# Shaping a minibinder for a sigma-24 subunit

Our target is the RNA polymerase sigma-24 subunit, ECF subfamily, from Cytophagales.

Target sequence: MSSAPEFINLIRQHQKIIHKVCHLYIDNPTDREDLFQEILLNAWKSWPMFRNDARFTTWLYQVALNTAISYFRKEKKKPVQQILDGELALADAPDDDSEQQFRAMYLAIADLNKIDKAVIMLYLEQYDYKTIGQMLGMTDNNVAVRMNRIKTFLKEAVKKHL

Starting binder: DDDDDDDEEEERRDKLIFLAGTMLLVFPDENVQAALAKALKAAKSGDNEAAIEYFIMGLKAYNKYDEENQ

The two are predicted to dock like this:
Amino acid sequence: MSSAPEFINLIRQHQKIIHKVCHLYIDNPTDREDLFQEILLNAWKSWPMFRNDARFTTWLYQVALNTAISYFRKEKKKPVQQILDGELALADAPDDDSEQQFRAMYLAIADLNKIDKAVIMLYLEQYDYKTIGQMLGMTDNNVAVRMNRIKTFLKEAVKKHL
Amino acid sequence: DDDDDDDEEEERRDKLIFLAGTMLLVFPDENVQAALAKALKAAKSGDNEAAIEYFIMGLKAYNKYDEENQ
Repeated sequence: MSSAPEFINLIRQHQKIIHKVCHLYIDNPTDREDLFQEILLNAWKSWPMFRNDARFTTWLYQVALNTAISYFRKEKKKPVQQILDGELALADAPDDDSEQQFRAMYLAIADLNKIDKAVIMLYLEQYDYKTIGQMLGMTDNNVAVRMNRIKTFLKEAVKKHL
Repeated sequence: DDDDDDDEEEERRDKLIFLAGTMLLVFPDENVQAALAKALKAAKSGDNEAAIEYFIMGLKAYNKYDEENQ
């Protein structure tokens, strides 16, 4: 069995990955803490299977994102995506068109489905399509199709507020 | 003062990084890209207010580009 002290040290070094995933999927602090703990549990359960074939950070992204995707299958309706979080939604006083466009794009990106959000996060972390597909259990062609669909969807969302 | 609010500030930073990066993905136009790259850089450095301003500049650059393509 892999050593518990090694796991704890690596989690301490890289737990920002878990926070990033939680922040991407959940705005409610209580639900976010629950997801954080579920990611930690799943990472610990999977730790004996971890091989040094991949970087720890790649493995942790894979565990965290797949946990977060499964978390939403527990019948949570979009409790937080529609709120926008108080910071942006409460920018409420006189708006110019640019601030409305910003809010509209924020909402459109928040409305991306959970798998598309994971694809984007991994792309932004510089993973190529093949690796993204391996981490999420899809082909690199499926990743490419999703990326094209996301681009089209977001371009249309921006046009609605021009 | 900001140590007690680290999670909220990190949440805003992570969301702004995601927003700016996603917009870079969507809008290949050179002027839009320049503004959004600044937004991403500001968000990564923790300057959330600057990141929002550069993001809005990116949207304004796109609006001007789109006017010319009508």

Nothing here is measured; every structure and outcome is a prediction.

## Helix 1, its adjoining loop and helix 3

We begin with two binder substitutions, E10A and V26A. On helix 1, E10 just grazes the target's H23, while V26 rests against its K151, L154 and K155. Predicted binding holds steady, so the starting design remains the parent, the one we build on. A26 keeps K151 and L154, and the binder's F27 picks up K155, which may compensate for the smaller side chain.

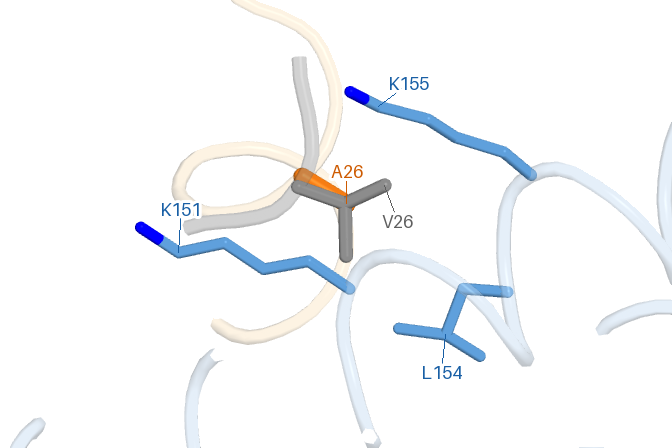
V26A beside target K151, L154 and K155, with the old side chain gray, the new one orange and target residues blue. Each close-up shows one of several predicted models, with close polar atoms joined by dashes; some don't hold up in repeat predictions, and the text doesn't count them.

The next step pairs E10N with L59F, on helix 3, where the leucine lies against target Q101 and F102. This variant is predicted to be a far worse binder than the parent. It cannot be placed reliably on the target, so we have no contacts to explain why.

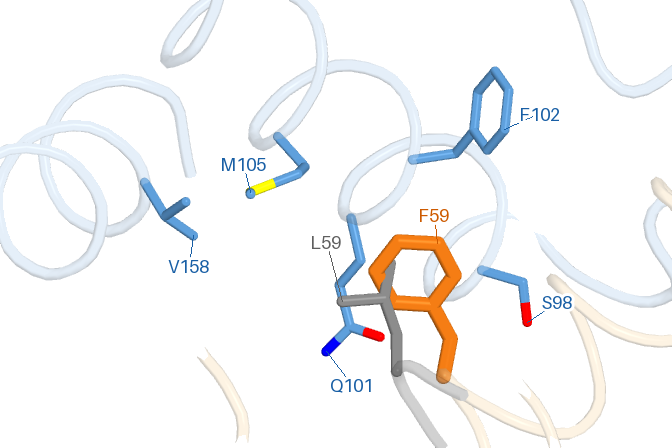
L59F, with target Q101, F102 and M105.

Now take E10H, D14E and I52L. D14 touches target K20 and hydrogen-bonds to H23, and I52 meets target F102. The binder's modelled hold is far weaker. H10 makes only glancing contact, L52 keeps F102 and adds target L90, and E14 loses the hydrogen bond. That loss may matter, though we cannot separate the three changes.

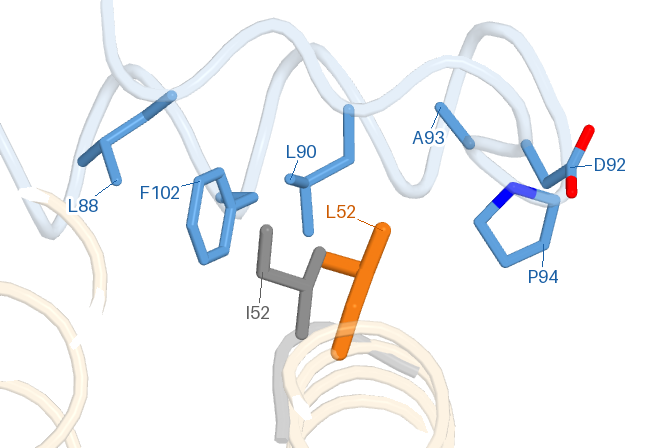
I52L, with target L88, L90 and F102.

What about F27G with L59E? F27, in the loop, leans on target V158, and L59 covers target Q101 and F102. In this model, the pair leaves the binder far worse at binding. No dependable pose emerges, but removing a ring and putting charge beside F102 would plausibly spoil hydrophobic packing.

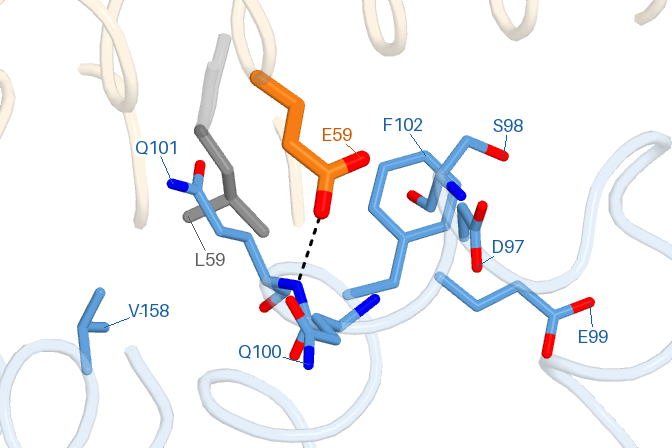
L59E, with target E99, Q101, F102 and V158.

Next come V26L, F55H and N63Y. V26 sits by target L154, F55 touches target F102 and M105, and N63 hydrogen-bonds to target Q101. Computed binding drops. L26 trades target K155 for M105, H55 loses M105, and Y63 touches Q101 without the hydrogen bond. The missing bond or the more polar ring at 55 could be responsible.

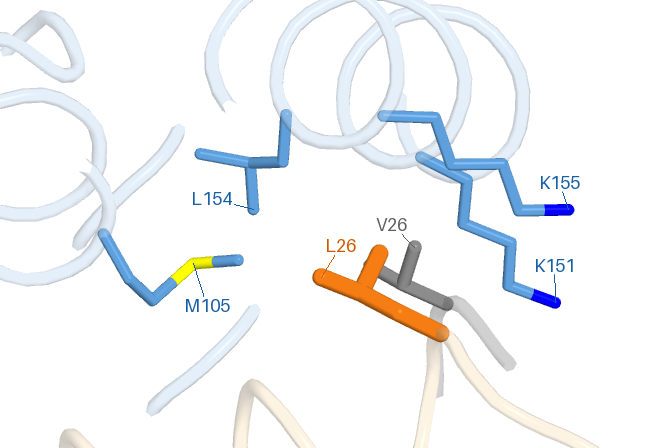
V26L among target M105, K151, L154 and K155.

## The polar patches around target H23 and S98

Still on the starting design, we try E11H and D14Y. E11 touches target H23 and forms a salt bridge with R32, but sits near the target's negative D27. D14 hydrogen-bonds to H23. The variant is predicted to be a better binder, and it becomes the parent.

H11 now hydrogen-bonds to H23, D27 and R32, and Y14 spreads across target H19, K20 and H23. Relief of charge repulsion and broader aromatic packing may both contribute.

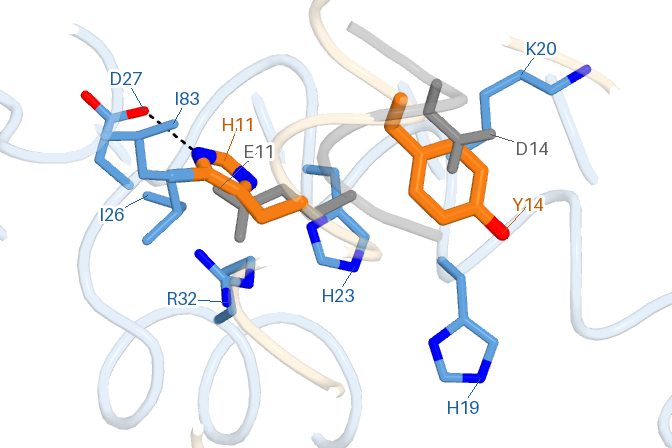
E11H and D14Y, with target H19, K20, H23, D27 and R32.

From there we make H11A and N63I, replacing the histidine in that network and the asparagine bonded to target Q101. The predicted hold is weaker. A11 hardly reaches target H23 and R32, and I63 touches only target L162. Neither side chain can hydrogen-bond, which probably accounts for the decline.

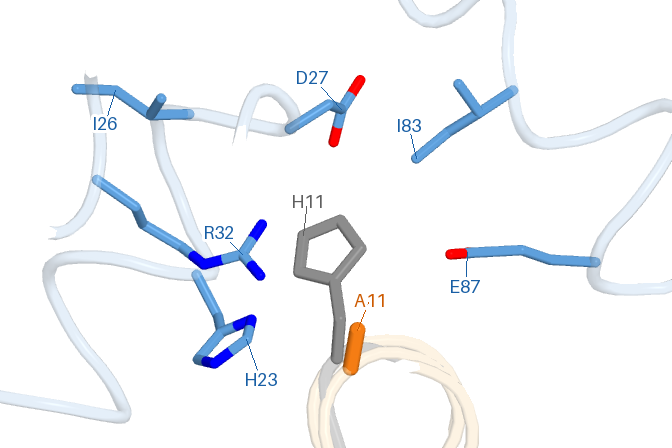
H11A, with target H23, D27 and R32.

Consider D7Y and K60F. D7 forms a salt bridge with target R32, and K60 lies against target S98. In the model, these appear to leave the binder worse at binding. Y7 finds no lasting partner, while F60 stays by S98. Both sites are polar, so they may suit charged side chains better than large, neutral rings.

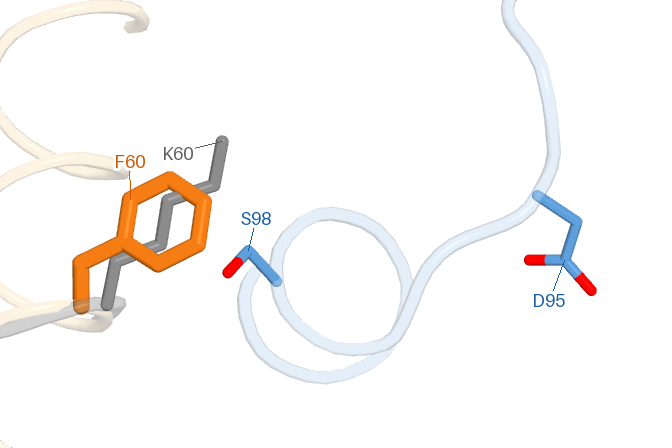
K60F, with target D95 and S98.

## The hydrophobic face of helix 1

We turn to F18L and L19I. F18 nestles among target L24, I109, I120, M121 and L124, and L19 among target F102, M105, Y106 and I109. Predicted binding drops sharply. L18 keeps just L24 and I109, and I19 just Y106 and I109. Both are still hydrophobic, so this surface seems to demand reach and shape as well.

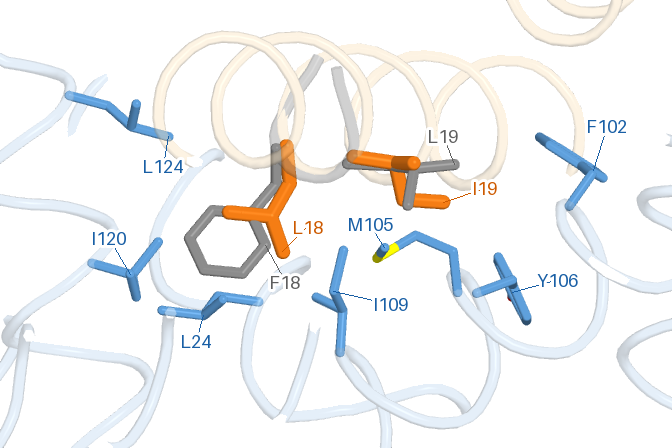
F18L and L19I, with target L24, F102, Y106, I109 and I120.

Further along are T22W and L25W. T22 contacts target I109 and I120, and L25 contacts target Y123 and M147. This variant is computed to be a worse binder than the parent. Yet both tryptophans touch more of the target, W22 reaching F153 and L154, and W25 reaching I150 and K151. Their contacts don't explain the result, although the binder's M23 and L59 each lose a partner, suggesting that bulk shifts the fit.

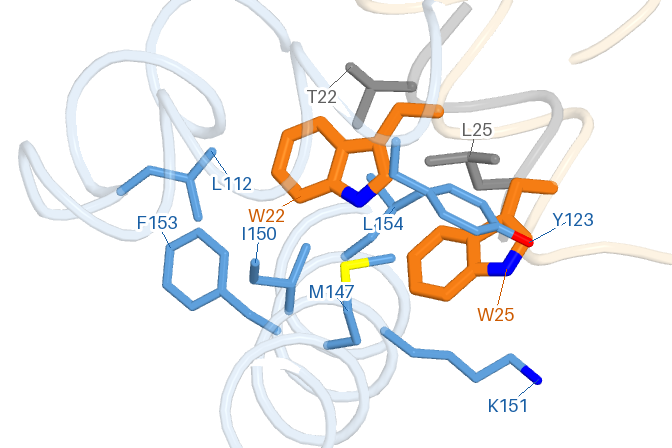
T22W and L25W, with target Y123, M147, I150, F153 and L154.

Now try L25V with I56V. L25 spans target Y123 and M147, while I56 only brushes target S98 and F102. The modelled hold is essentially unchanged, and we keep the parent. V25 retains Y123 but lets go of M147, and V56 settles against S98. Either M147 is dispensable or small gains elsewhere offset it.

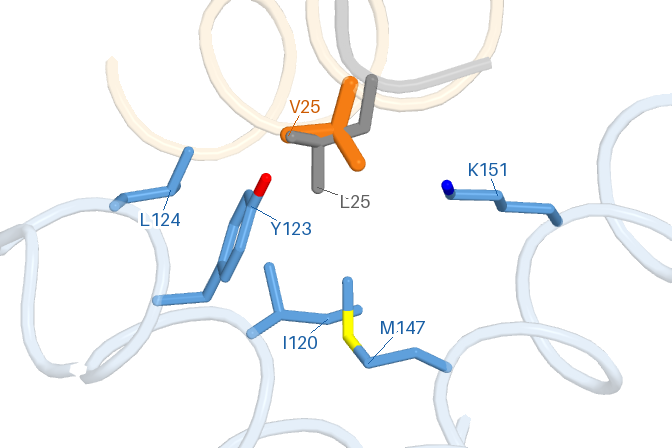
L25V, with target Y123, L124 and M147.

This step combines L25Q, at that same leucine, with V26F, where the valine meets target K151, L154 and K155. The binder appears worse at binding in the model. Q25 trades target M147 for L124, and F26 extends to target I120, M147 and I150. A polar amide may sit poorly here, or the ring may crowd the site.

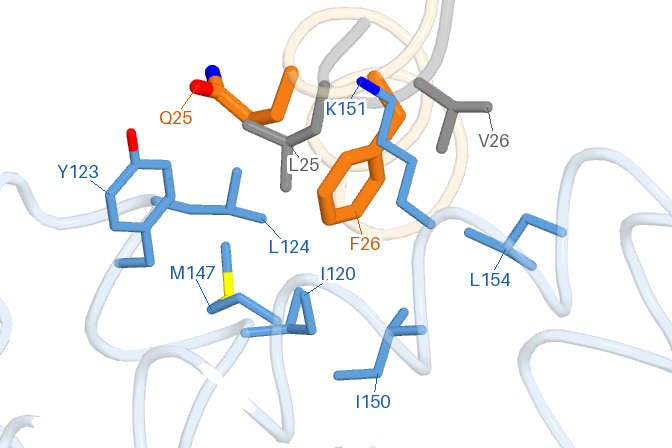
V26F and L25Q, with target Y123, M147, I150 and L154.

## Around target F102 and the polar flanks

Next are R12V and K60H. R12 lies along target I83 and E87, and K60 against target S98. Predicted binding holds steady, so the parent stays. V12 keeps both neighbours and H60 hydrogen-bonds to S98, suggesting that neither positive charge is essential in this parent.

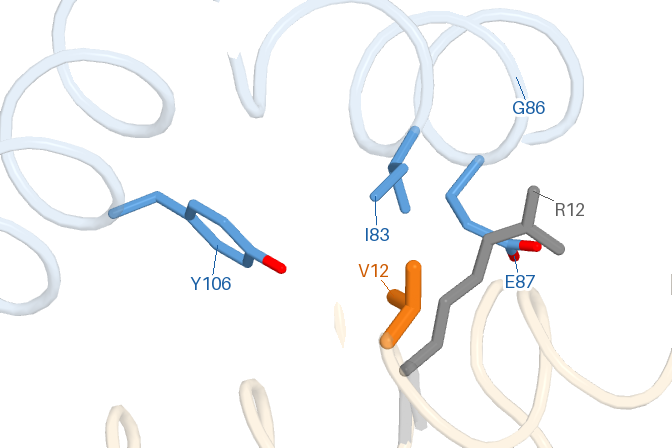
R12V, with target I83 and E87.

Take L19M and I56K. L19 occupies the target patch of F102, M105, Y106 and I109, while I56 scarcely reaches target S98 and F102. The variant is predicted to be a better binder, and we carry both substitutions forward.

M19 keeps the same partners. K56 touches S98 and forms a salt bridge with target E99, and the binder's K60 now pairs with target D96. Matching this acidic stretch is a likely benefit, though the flexible methionine may help too.

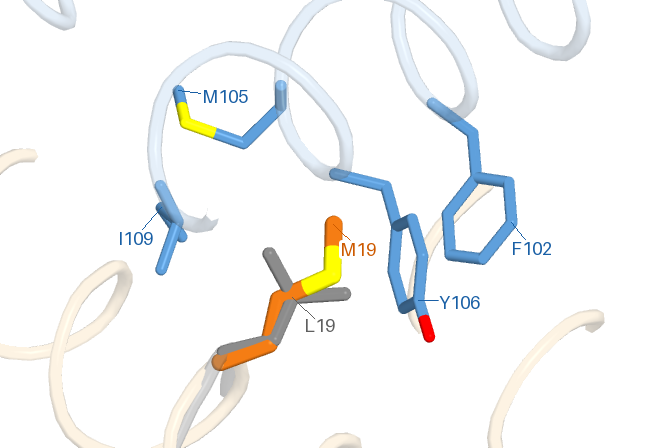
L19M among target F102, M105, Y106 and I109.

We follow with D1N, F55M and K60R. D1 has no regular partner, F55 touches target F102, and K60 engages target D96 and S98. The predicted hold is stronger, making this the parent.

N1 stays free of the target, and M55 keeps F102. R60 preserves the salt bridge and adds a hydrogen bond to S98. Arginine's ability to serve both partners could explain the gain, but it is not tested alone.

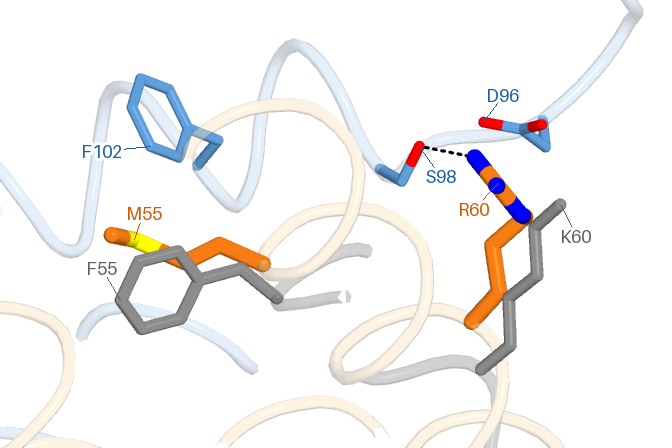
K60R and F55M, with target D96, S98 and F102.

Back on helix 1, we make D7E, H11I and L16V. D7 pairs with target R32, H11 hydrogen-bonds to target H23, D27 and R32, and L16 skims target F102 and Y106. In this model, the binder comes out worse at binding. E7 bonds to target H19 instead, I11 simply rests against H19 and H23, and V16 remains marginal. Losing the network around R32 is the likely cost.

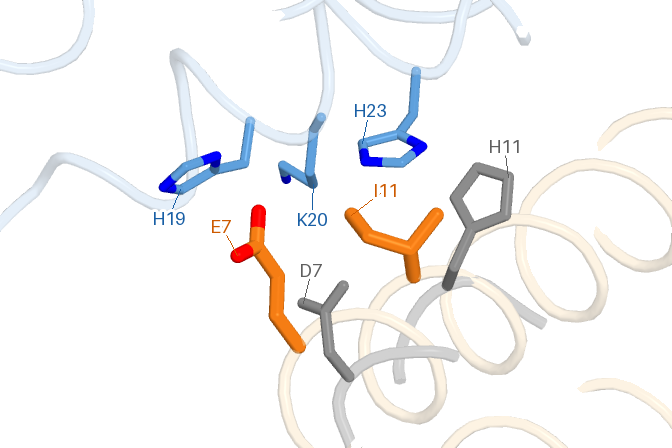
H11I and D7E beside target H19, K20 and H23, with the old binder overlaid on the new pose.

Now we try M19W and L25F. M19 sits in the target's F102 patch, and L25 touches target Y123, M147 and K151. Computed binding drops. Both rings keep the old partners, but on helix 3, R60 and D66 lose their salt bridges to target D96 and K159. Perhaps the added bulk nudges that helix out of position.

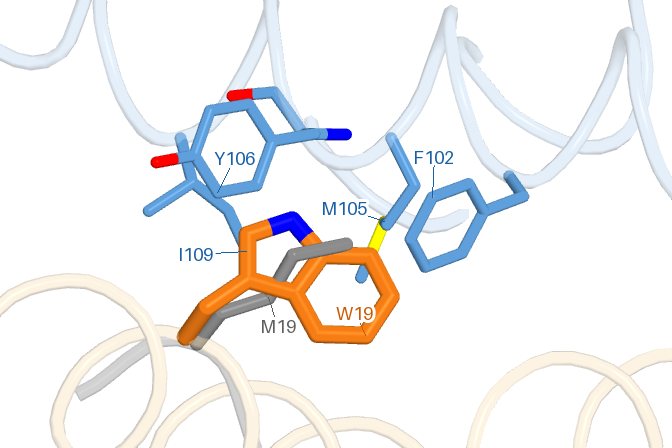
M19W among target F102, M105, Y106 and I109.

## The whole interface

The best design carries D1N, E11H, D14Y, L19M, F55M, I56K and K60R, and is predicted to bind far better than the start.

Its sequence: NDDDDDDEEEHRRYKLIFMAGTMLLVFPDENVQAALAKALKAAKSGDNEAAIEYMKMGLRAYNKYDEENQ

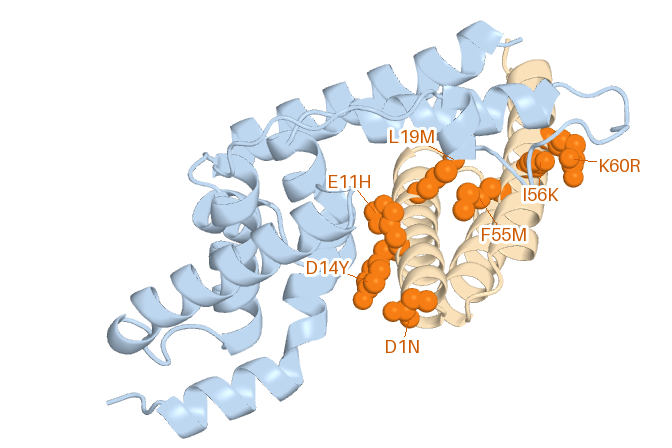
The final complex, with the target pale blue, the binder pale orange and side chains that differ from the start as orange spheres.

So what does this target want? Bearing in mind that every substitution comes with others, the predictions favor a closely fitted hydrophobic face on the binder: aromatic F18, flexible M19 and modest side chains at 22, 25 and 26, with I52, M55 and L59 gathered around target F102.

On the flanks, they favor matched polar partners. Binder D7, H11, Y14 and K15 complement the target's H23, D27 and R32 region. Positive side chains at 56 and 60 meet target E99 and D96, while N63 and D66 pair with target Q101 and K159.

They argue against shrinking F18, putting large rings at 19, 22, 25 or 26, placing charge or a ring at 59, and trading the polar groups at 11, 60 or 63 for hydrophobic ones.